# Side-chain choices for a nanobody against HagB

The site on hemagglutinin protein HagB from Flavobacteriales is a largely helical patch of aromatic and aliphatic side chains, with lysines alongside. A binder has to cover that nonpolar surface closely while leaving charged and polar groups with either water or a partner. Here the binder is a nanobody (VHH). All structures and outcomes are computed, and none is measured by experiment.

Target sequence: MKNLHFNSRITEVGDVANRLAVLYKGTTTLQDDAFLKNLLSEVQTQGDAITEAIKKDKAVSKLEDADAERDEAIRVLDKMLKAYEVFPVENTKAHGQKIATIFKKYGVKITEENYSSESNLIDSLLKELSASEVQASVTALSGVSEAIAQIRTTQEEFARLRLQYEEAFTENLSKVSASSLRKPLLGLINKKLIPYLVAMTLVDGAKYTAFADKVAKIIDDMNEVVKARGKKK

Starting nanobody: EVQLVESGGGQVETGGSLRLSCQASGSTDTILFVAWFRQRPGKEREFVATILGWADFTTYGSSVKGRFTISRDNAKSTVYLQMNSLKPEDTAVYYCYAYLEDGESWGQGTQVTVSS

The two are predicted to dock like this:
Amino acid sequence: MKNLHFNSRITEVGDVANRLAVLYKGTTTLQDDAFLKNLLSEVQTQGDAITEAIKKDKAVSKLEDADAERDEAIRVLDKMLKAYEVFPVENTKAHGQKIATIFKKYGVKITEENYSSESNLIDSLLKELSASEVQASVTALSGVSEAIAQIRTTQEEFARLRLQYEEAFTENLSKVSASSLRKPLLGLINKKLIPYLVAMTLVDGAKYTAFADKVAKIIDDMNEVVKARGKKK
Amino acid sequence: EVQLVESGGGQVETGGSLRLSCQASGSTDTILFVAWFRQRPGKEREFVATILGWADFTTYGSSVKGRFTISRDNAKSTVYLQMNSLKPEDTAVYYCYAYLEDGESWGQGTQVTVSS
Repeated sequence: MKNLHFNSRITEVGDVANRLAVLYKGTTTLQDDAFLKNLLSEVQTQGDAITEAIKKDKAVSKLEDADAERDEAIRVLDKMLKAYEVFPVENTKAHGQKIATIFKKYGVKITEENYSSESNLIDSLLKELSASEVQASVTALSGVSEAIAQIRTTQEEFARLRLQYEEAFTENLSKVSASSLRKPLLGLINKKLIPYLVAMTLVDGAKYTAFADKVAKIIDDMNEVVKARGKKK
Repeated sequence: EVQLVESGGGQVETGGSLRLSCQASGSTDTILFVAWFRQRPGKEREFVATILGWADFTTYGSSVKGRFTISRDNAKSTVYLQMNSLKPEDTAVYYCYAYLEDGESWGQGTQVTVSS
């Protein structure tokens, strides 16, 4: 039985672990082997930990993208107001100066704040821009209403994603990275599970060979994926 | 690389006992399990006993279970096979086998002869 390749990616090692755990659960003839059961339970636990760490890393990336989108929306309004406050038509310039005075209380620098501070500052900005005495100027400036709506939309999306992240993950961001979980799981498969199955096929081939062959198939198929990837390196 | 040297074979009467030793040398930290096999006259090589390198897990062939005990001494890099209640059917060449991280190794074998 070949080992799972040491160059297997975190996602590939996790996929093999999950498939091995599922295979074992479907193998009724081996449920009485407590040693094997404990090995595959540990394989499942470590596979689940990789899956959870990848979800967390992906969720962090989504929050960063959503923050970048609201930052860009703020920069668009800033650029528009800089143009309107010097506009060559006096009535348009007056409206531009009124809205620009409100915006400058916050400034584009709010995009550099931490998530909580930026969210609070955006909410305060949007509240001032929604005031009834400001709406005539917002309406008079082509595109400004749409730019304000985009800030509101990106702020709402960021808040939604942040709440989903906080509800799904109760631990801080410095806990466990996916990259630290790869080597332990690879070692569990290659240095514990595989040797156990090799030994047990020697002891009782009639009981273990069918399961061992299916385990070997899962590993061999993943090793073909890893080998094919190395060709163009 | 791992080299295996068996010792402790010999002649014994039915009902007697022998203790085989398998001393490992070289990269012994790469051993994942050790097994004993035997080849009886005119028969194929058959499994006798195994012990995992990383756990206190042992198992035995049905014909020796309850009579043979496999153990190890990690400080001496040695695996033992205690053979009790020996029968003429136990007459064989006994081989030590090591399954390694990157390969396998066999000993040269030691003769056990059980007389009537």

Numbering runs sequentially along each chain and follows no antibody scheme. Each candidate is made from, and compared with, the template, meaning the best design so far.

## 1. F57R

Predicted engagement of the target intensifies with F57R. In CDR2, F57 lies against target F35, Y196 and M200. The arginine keeps only F35, and binder L52 loses its own contact with that residue. These losses do not explain the improvement. The candidate becomes the template.

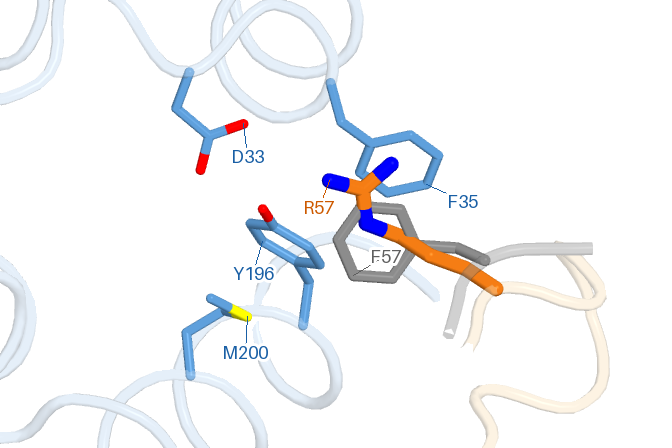
F57R beside target D33, F35, Y196 and M200, with the old side chain gray, the new one orange and target residues blue. The close-ups each come from a single predicted structure, whose polar contacts are dashed; only those that persist from model to model count as bonds in the text.

## 2. W54F

The W54F replacement compromises predicted affinity. The CDR2 tryptophan touches target F35, L39 and K192, whereas phenylalanine gives up L39 and picks up P195 and Y196. Nearby, binder L52 reaches target A199, and binder R57 trades its contact with target F35 for a hydrogen bond to Y196. The larger indole probably fills this space in a way the rearrangement cannot match. W54 stays.

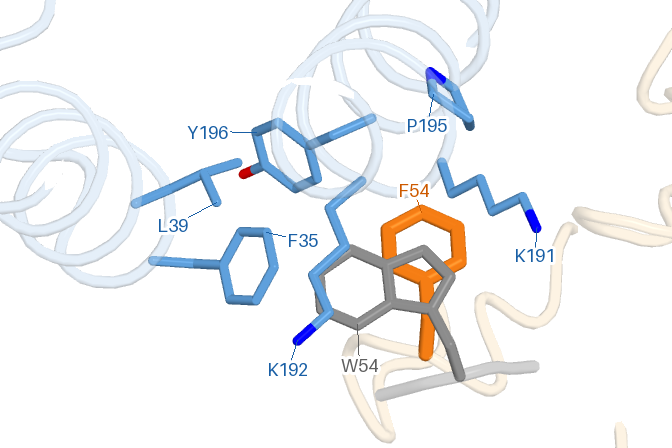
W54F with target F35, L39, K191, K192, P195 and Y196.

## 3. A55F

A55F is predicted to be strongly affinity-reducing. A55, in CDR2, rests against target F35, and with phenylalanine in its place the nanobody cannot be positioned reliably on the target. A plausible reading is that a ring does not fit where the methyl group sits. The template is unchanged.

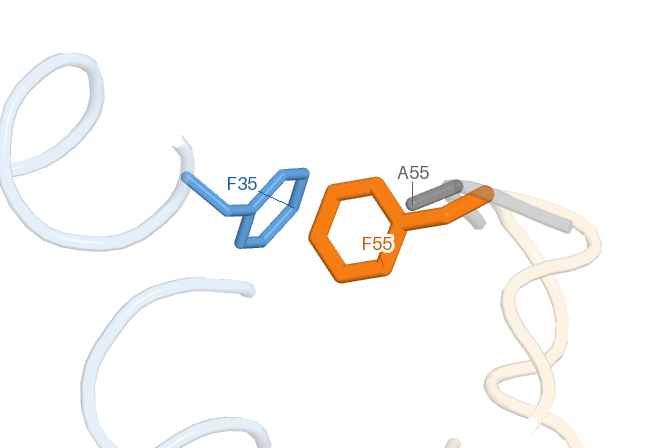
A55F next to target F35.

## 4. F33W

Bearing F33W, the nanobody is expected to bind less strongly. F33, in CDR1, covers target P195, V198, A199 and L202. Tryptophan retains them all and adds a hydrogen bond to the backbone of P195, so the contacts alone do not account for the decline. The bulkier ring may sit less comfortably against the helix. F33 is kept.

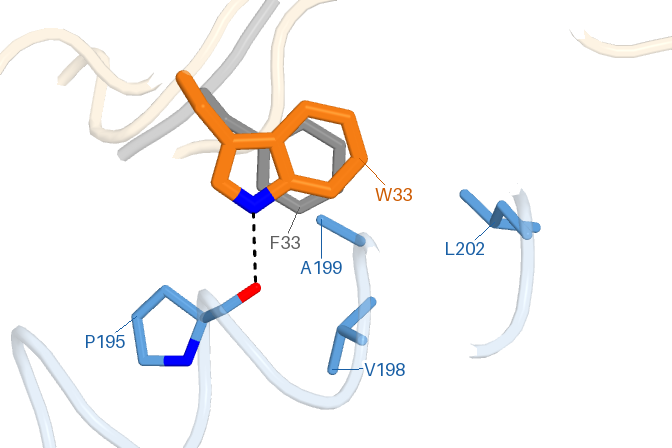
F33W against target P195, V198, A199 and L202.

## 5. A55M

Modelled engagement wanes sharply with A55M. Methionine touches target F35, as alanine does, and finds no further partner. Since a flexible side chain fares badly here just as a rigid ring does, size is the likely difficulty at this CDR2 position. The template retains A55.

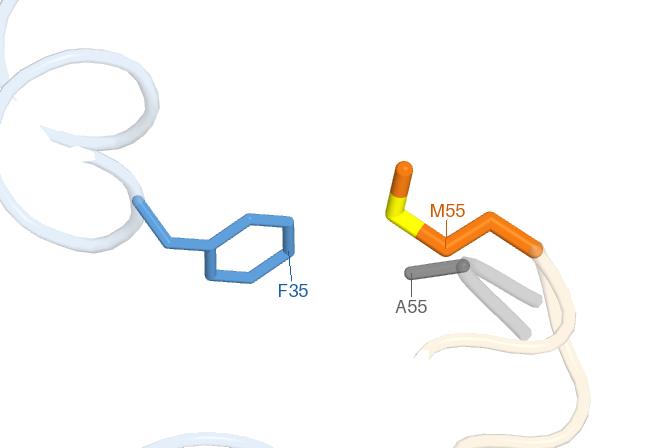
A55M next to target F35.

## 6. E101Q

The E101Q replacement leaves predicted affinity about the same. E101, in CDR3, forms a salt bridge with target K191. Neutral glutamine loses that pairing, and a backbone hydrogen bond links the position to target N3 instead. Either the salt bridge contributes little, as is common near solvent, or the new bond offsets its loss. The replacement is not carried forward.

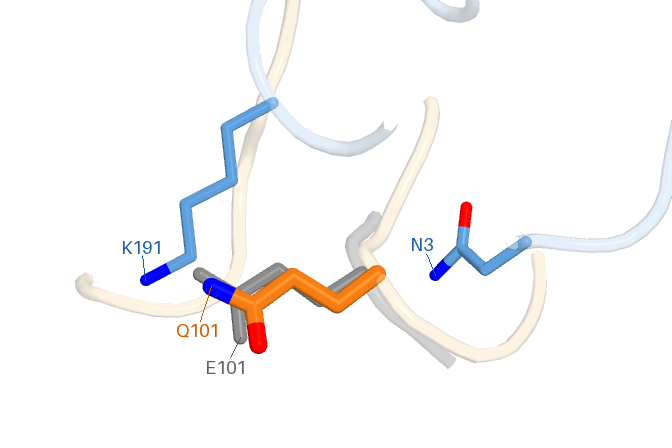
E101Q with target N3 and K191.

## 7. L32Q/Y99W

L32Q/Y99W is computed to be affinity-enhancing. In CDR1, glutamine preserves the leucine's contact with target P195. In CDR3, tryptophan keeps the tyrosine's contacts with target P195 and V198 and extends to I194. Binder W54 also gains a hydrogen bond to the backbone of target K192, while binder F33 loses touch with target P195.

Wider nonpolar coverage by the indole could contribute, but neither replacement is tested alone, so the credit belongs to the pair. Both join R57 in the template.

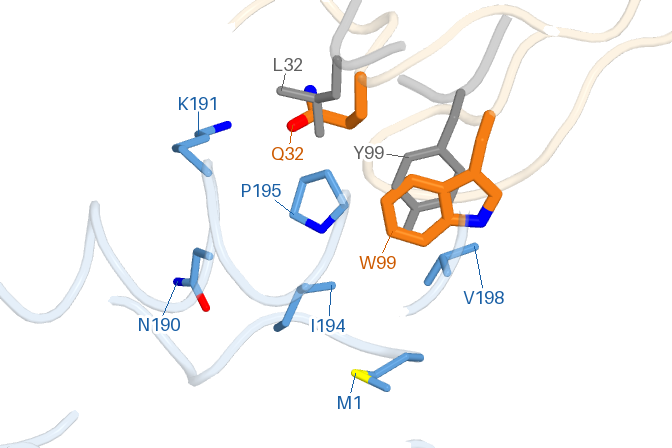
L32Q/Y99W with target M1, N190, K191, I194, P195 and V198.

## 8. L52E

With L52E, the nanobody is predicted to bind far less strongly. In the current template, L52 of CDR2 sits against target P195 and Y196. The glutamate variant yields no trustworthy bound arrangement, perhaps because a carboxylate would have to shed water against a mostly nonpolar surface. L52 remains.

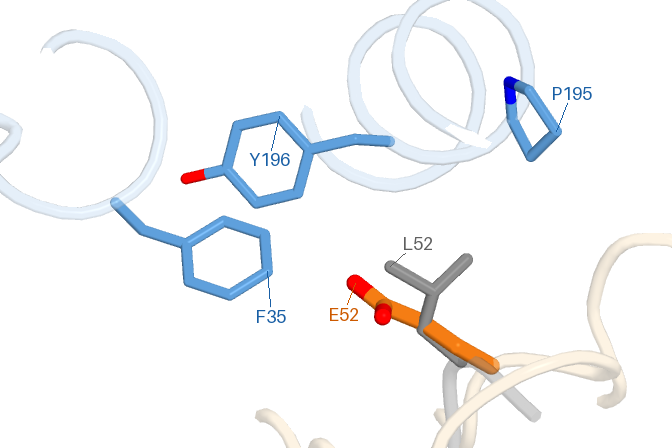
L52E laid onto the template's pose, near target F35, P195 and Y196.

## 9. A55P/E101K

Predicted engagement falls steeply for A55P/E101K. In the template, binder A55 meets target F35 and binder E101 pairs with target K191, but the candidate's placement is too uncertain to assign contacts. Proline could distort CDR2, and lysine in CDR3 could repel target K191. Their effects cannot be separated, and neither is adopted.

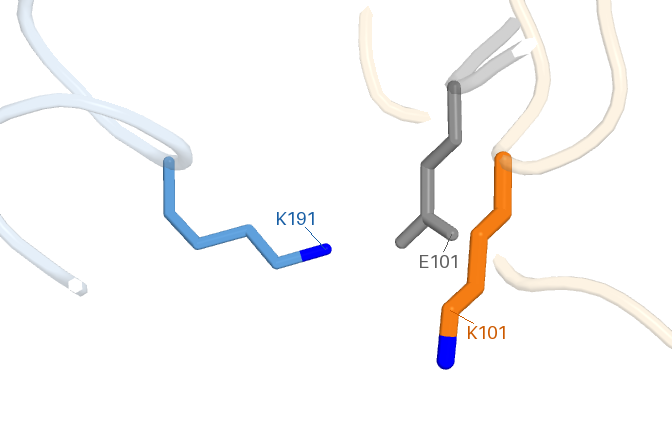
E101K laid onto the template's pose, near target K191.

## 10. F33L/L52M

The F33L/L52M pair severely compromises predicted affinity. Binder F33 lies on target V198, A199 and L202, and binder L52 on target P195 and Y196. Once both are replaced, no dependable binding geometry emerges. The new side chains are still hydrophobic, which suggests that shape matters at one or both positions. The template stands.

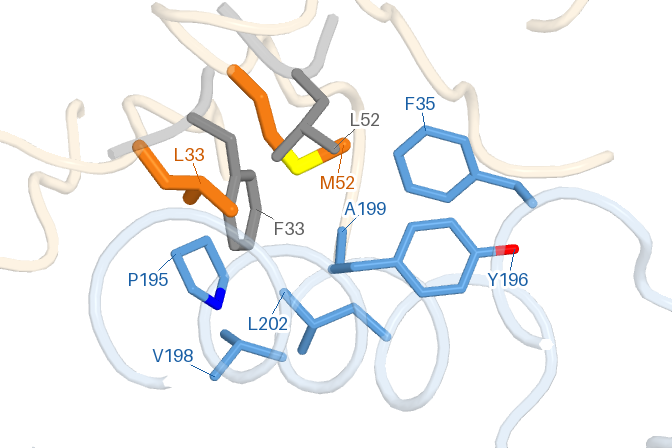
F33L/L52M with target F35, P195, Y196, V198, A199 and L202.

## 11. R57F

R57F is roughly affinity-neutral in the prediction. In this template, R57 touches target F35 and Y196. Restoring phenylalanine adds target M200, while binder W54 loses its hydrogen bond to the backbone of target K192. These changes may cancel, and arginine's earlier advantage appears to depend on the surrounding sequence. R57 stays in place.

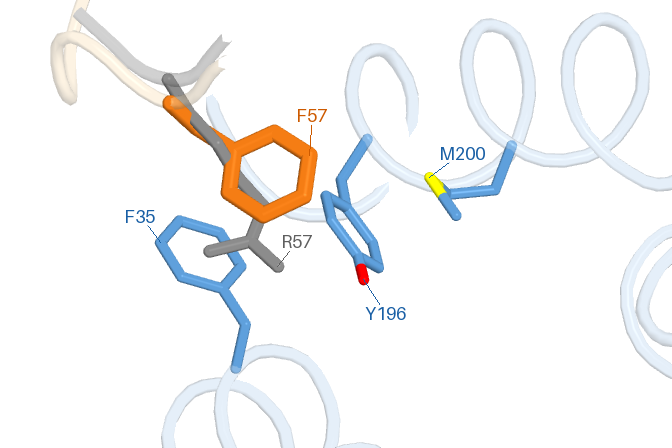
R57F with target F35, Y196 and M200.

## 12. L52D

Carrying L52D, the nanobody is expected to bind much more weakly. Leucine's contacts with target P195 and Y196 give way to a complex that cannot be modelled with confidence. Aspartate is close to leucine in size yet fares like glutamate, supporting the inference that negative charge is poorly tolerated here. The template keeps L52.

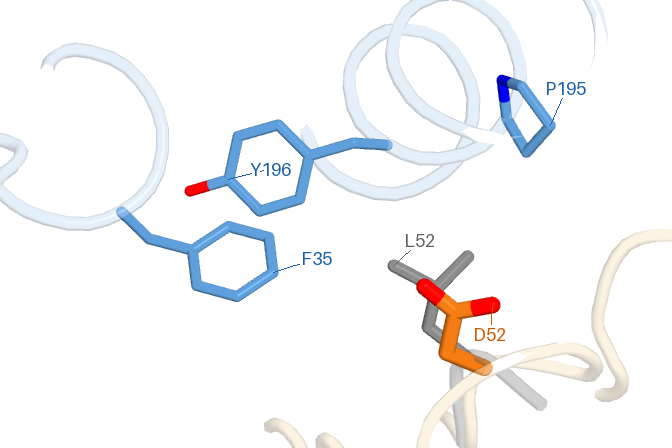
L52D laid onto the template's pose, near target F35, P195 and Y196.

## 13. T59W

Computed engagement intensifies with T59W. The CDR2 threonine reaches only target V203, while tryptophan spans Y196, M200 and V203. The gain probably comes from laying a broad ring over aromatic and sulfur-containing side chains that threonine is too short to cover. W59 enters the template.

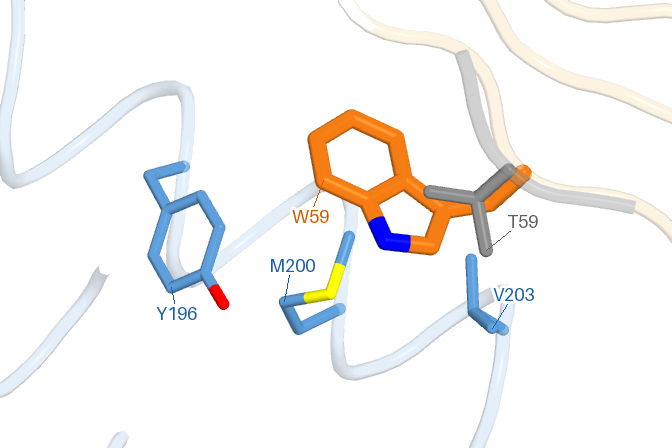
T59W with target Y196, M200 and V203.

## 14. W54N/R57F

The W54N/R57F pair greatly compromises predicted affinity. W54 contacts target F35, L39 and K192 and hydrogen-bonds to the K192 backbone, whereas asparagine holds no consistent contact. Phenylalanine extends position 57 from target F35 to Y196 and M200 as well. Elsewhere, binder F47, A55 and W59 lose target L202, F35 and Y196, respectively.

R57F alone is about neutral in candidate 11, so removal of the indole is the likelier cause, although that comparison lacks W59. Neither replacement is kept.

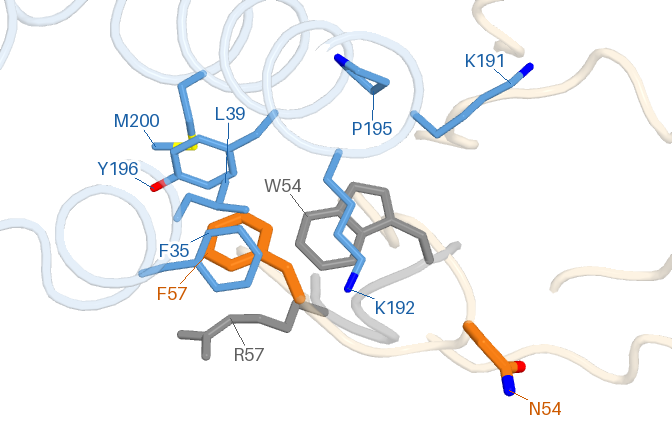
W54N/R57F with target F35, L39, K191, K192, P195, Y196 and M200.

## The resulting design and what the site favors

The best design is candidate 13, which carries L32Q/F57R/T59W/Y99W. Its interface is modelled with confidence, and it is predicted to bind far better than the starting nanobody.

Final sequence: EVQLVESGGGQVETGGSLRLSCQASGSTDTIQFVAWFRQRPGKEREFVATILGWADRTWYGSSVKGRFTISRDNAKSTVYLQMNSLKPEDTAVYYCYAWLEDGESWGQGTQVTVSS

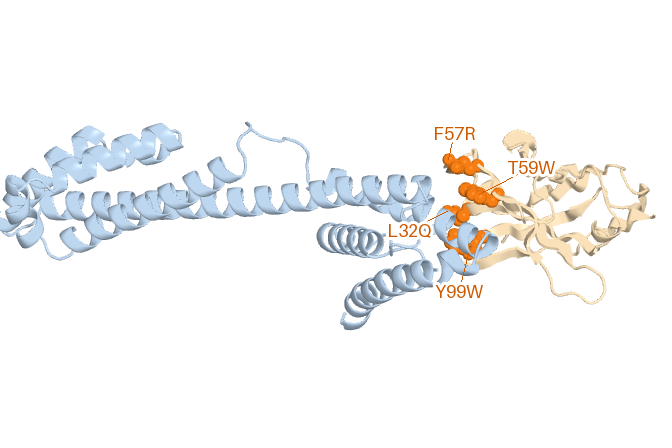
The whole final complex, with the target pale blue, the binder pale orange and side chains that differ from the start as orange spheres.

The predictions favor a broad, closely fitted hydrophobic face. In CDR2, that means W54 against target F35, L39 and K192, W59 across target Y196, M200 and V203, leucine at 52 and a small alanine at 55. In CDR1, phenylalanine at 33 is preferred to tryptophan along the target helix from P195 to L202. W99, reaching target I194, is favored together with Q32. Binder F37, F47 and Y97 all meet target L202, but their importance is untested.

There is more latitude at binder position 57, where arginine and phenylalanine are comparable in the Q32/W99 background, and at 101, where glutamine can stand in for glutamate. The predictions argue against acidic residues at 52, bulk at 55 and smaller side chains at 54. They also disfavor F33L/L52M and A55P/E101K as pairs, with the individual contributions unresolved.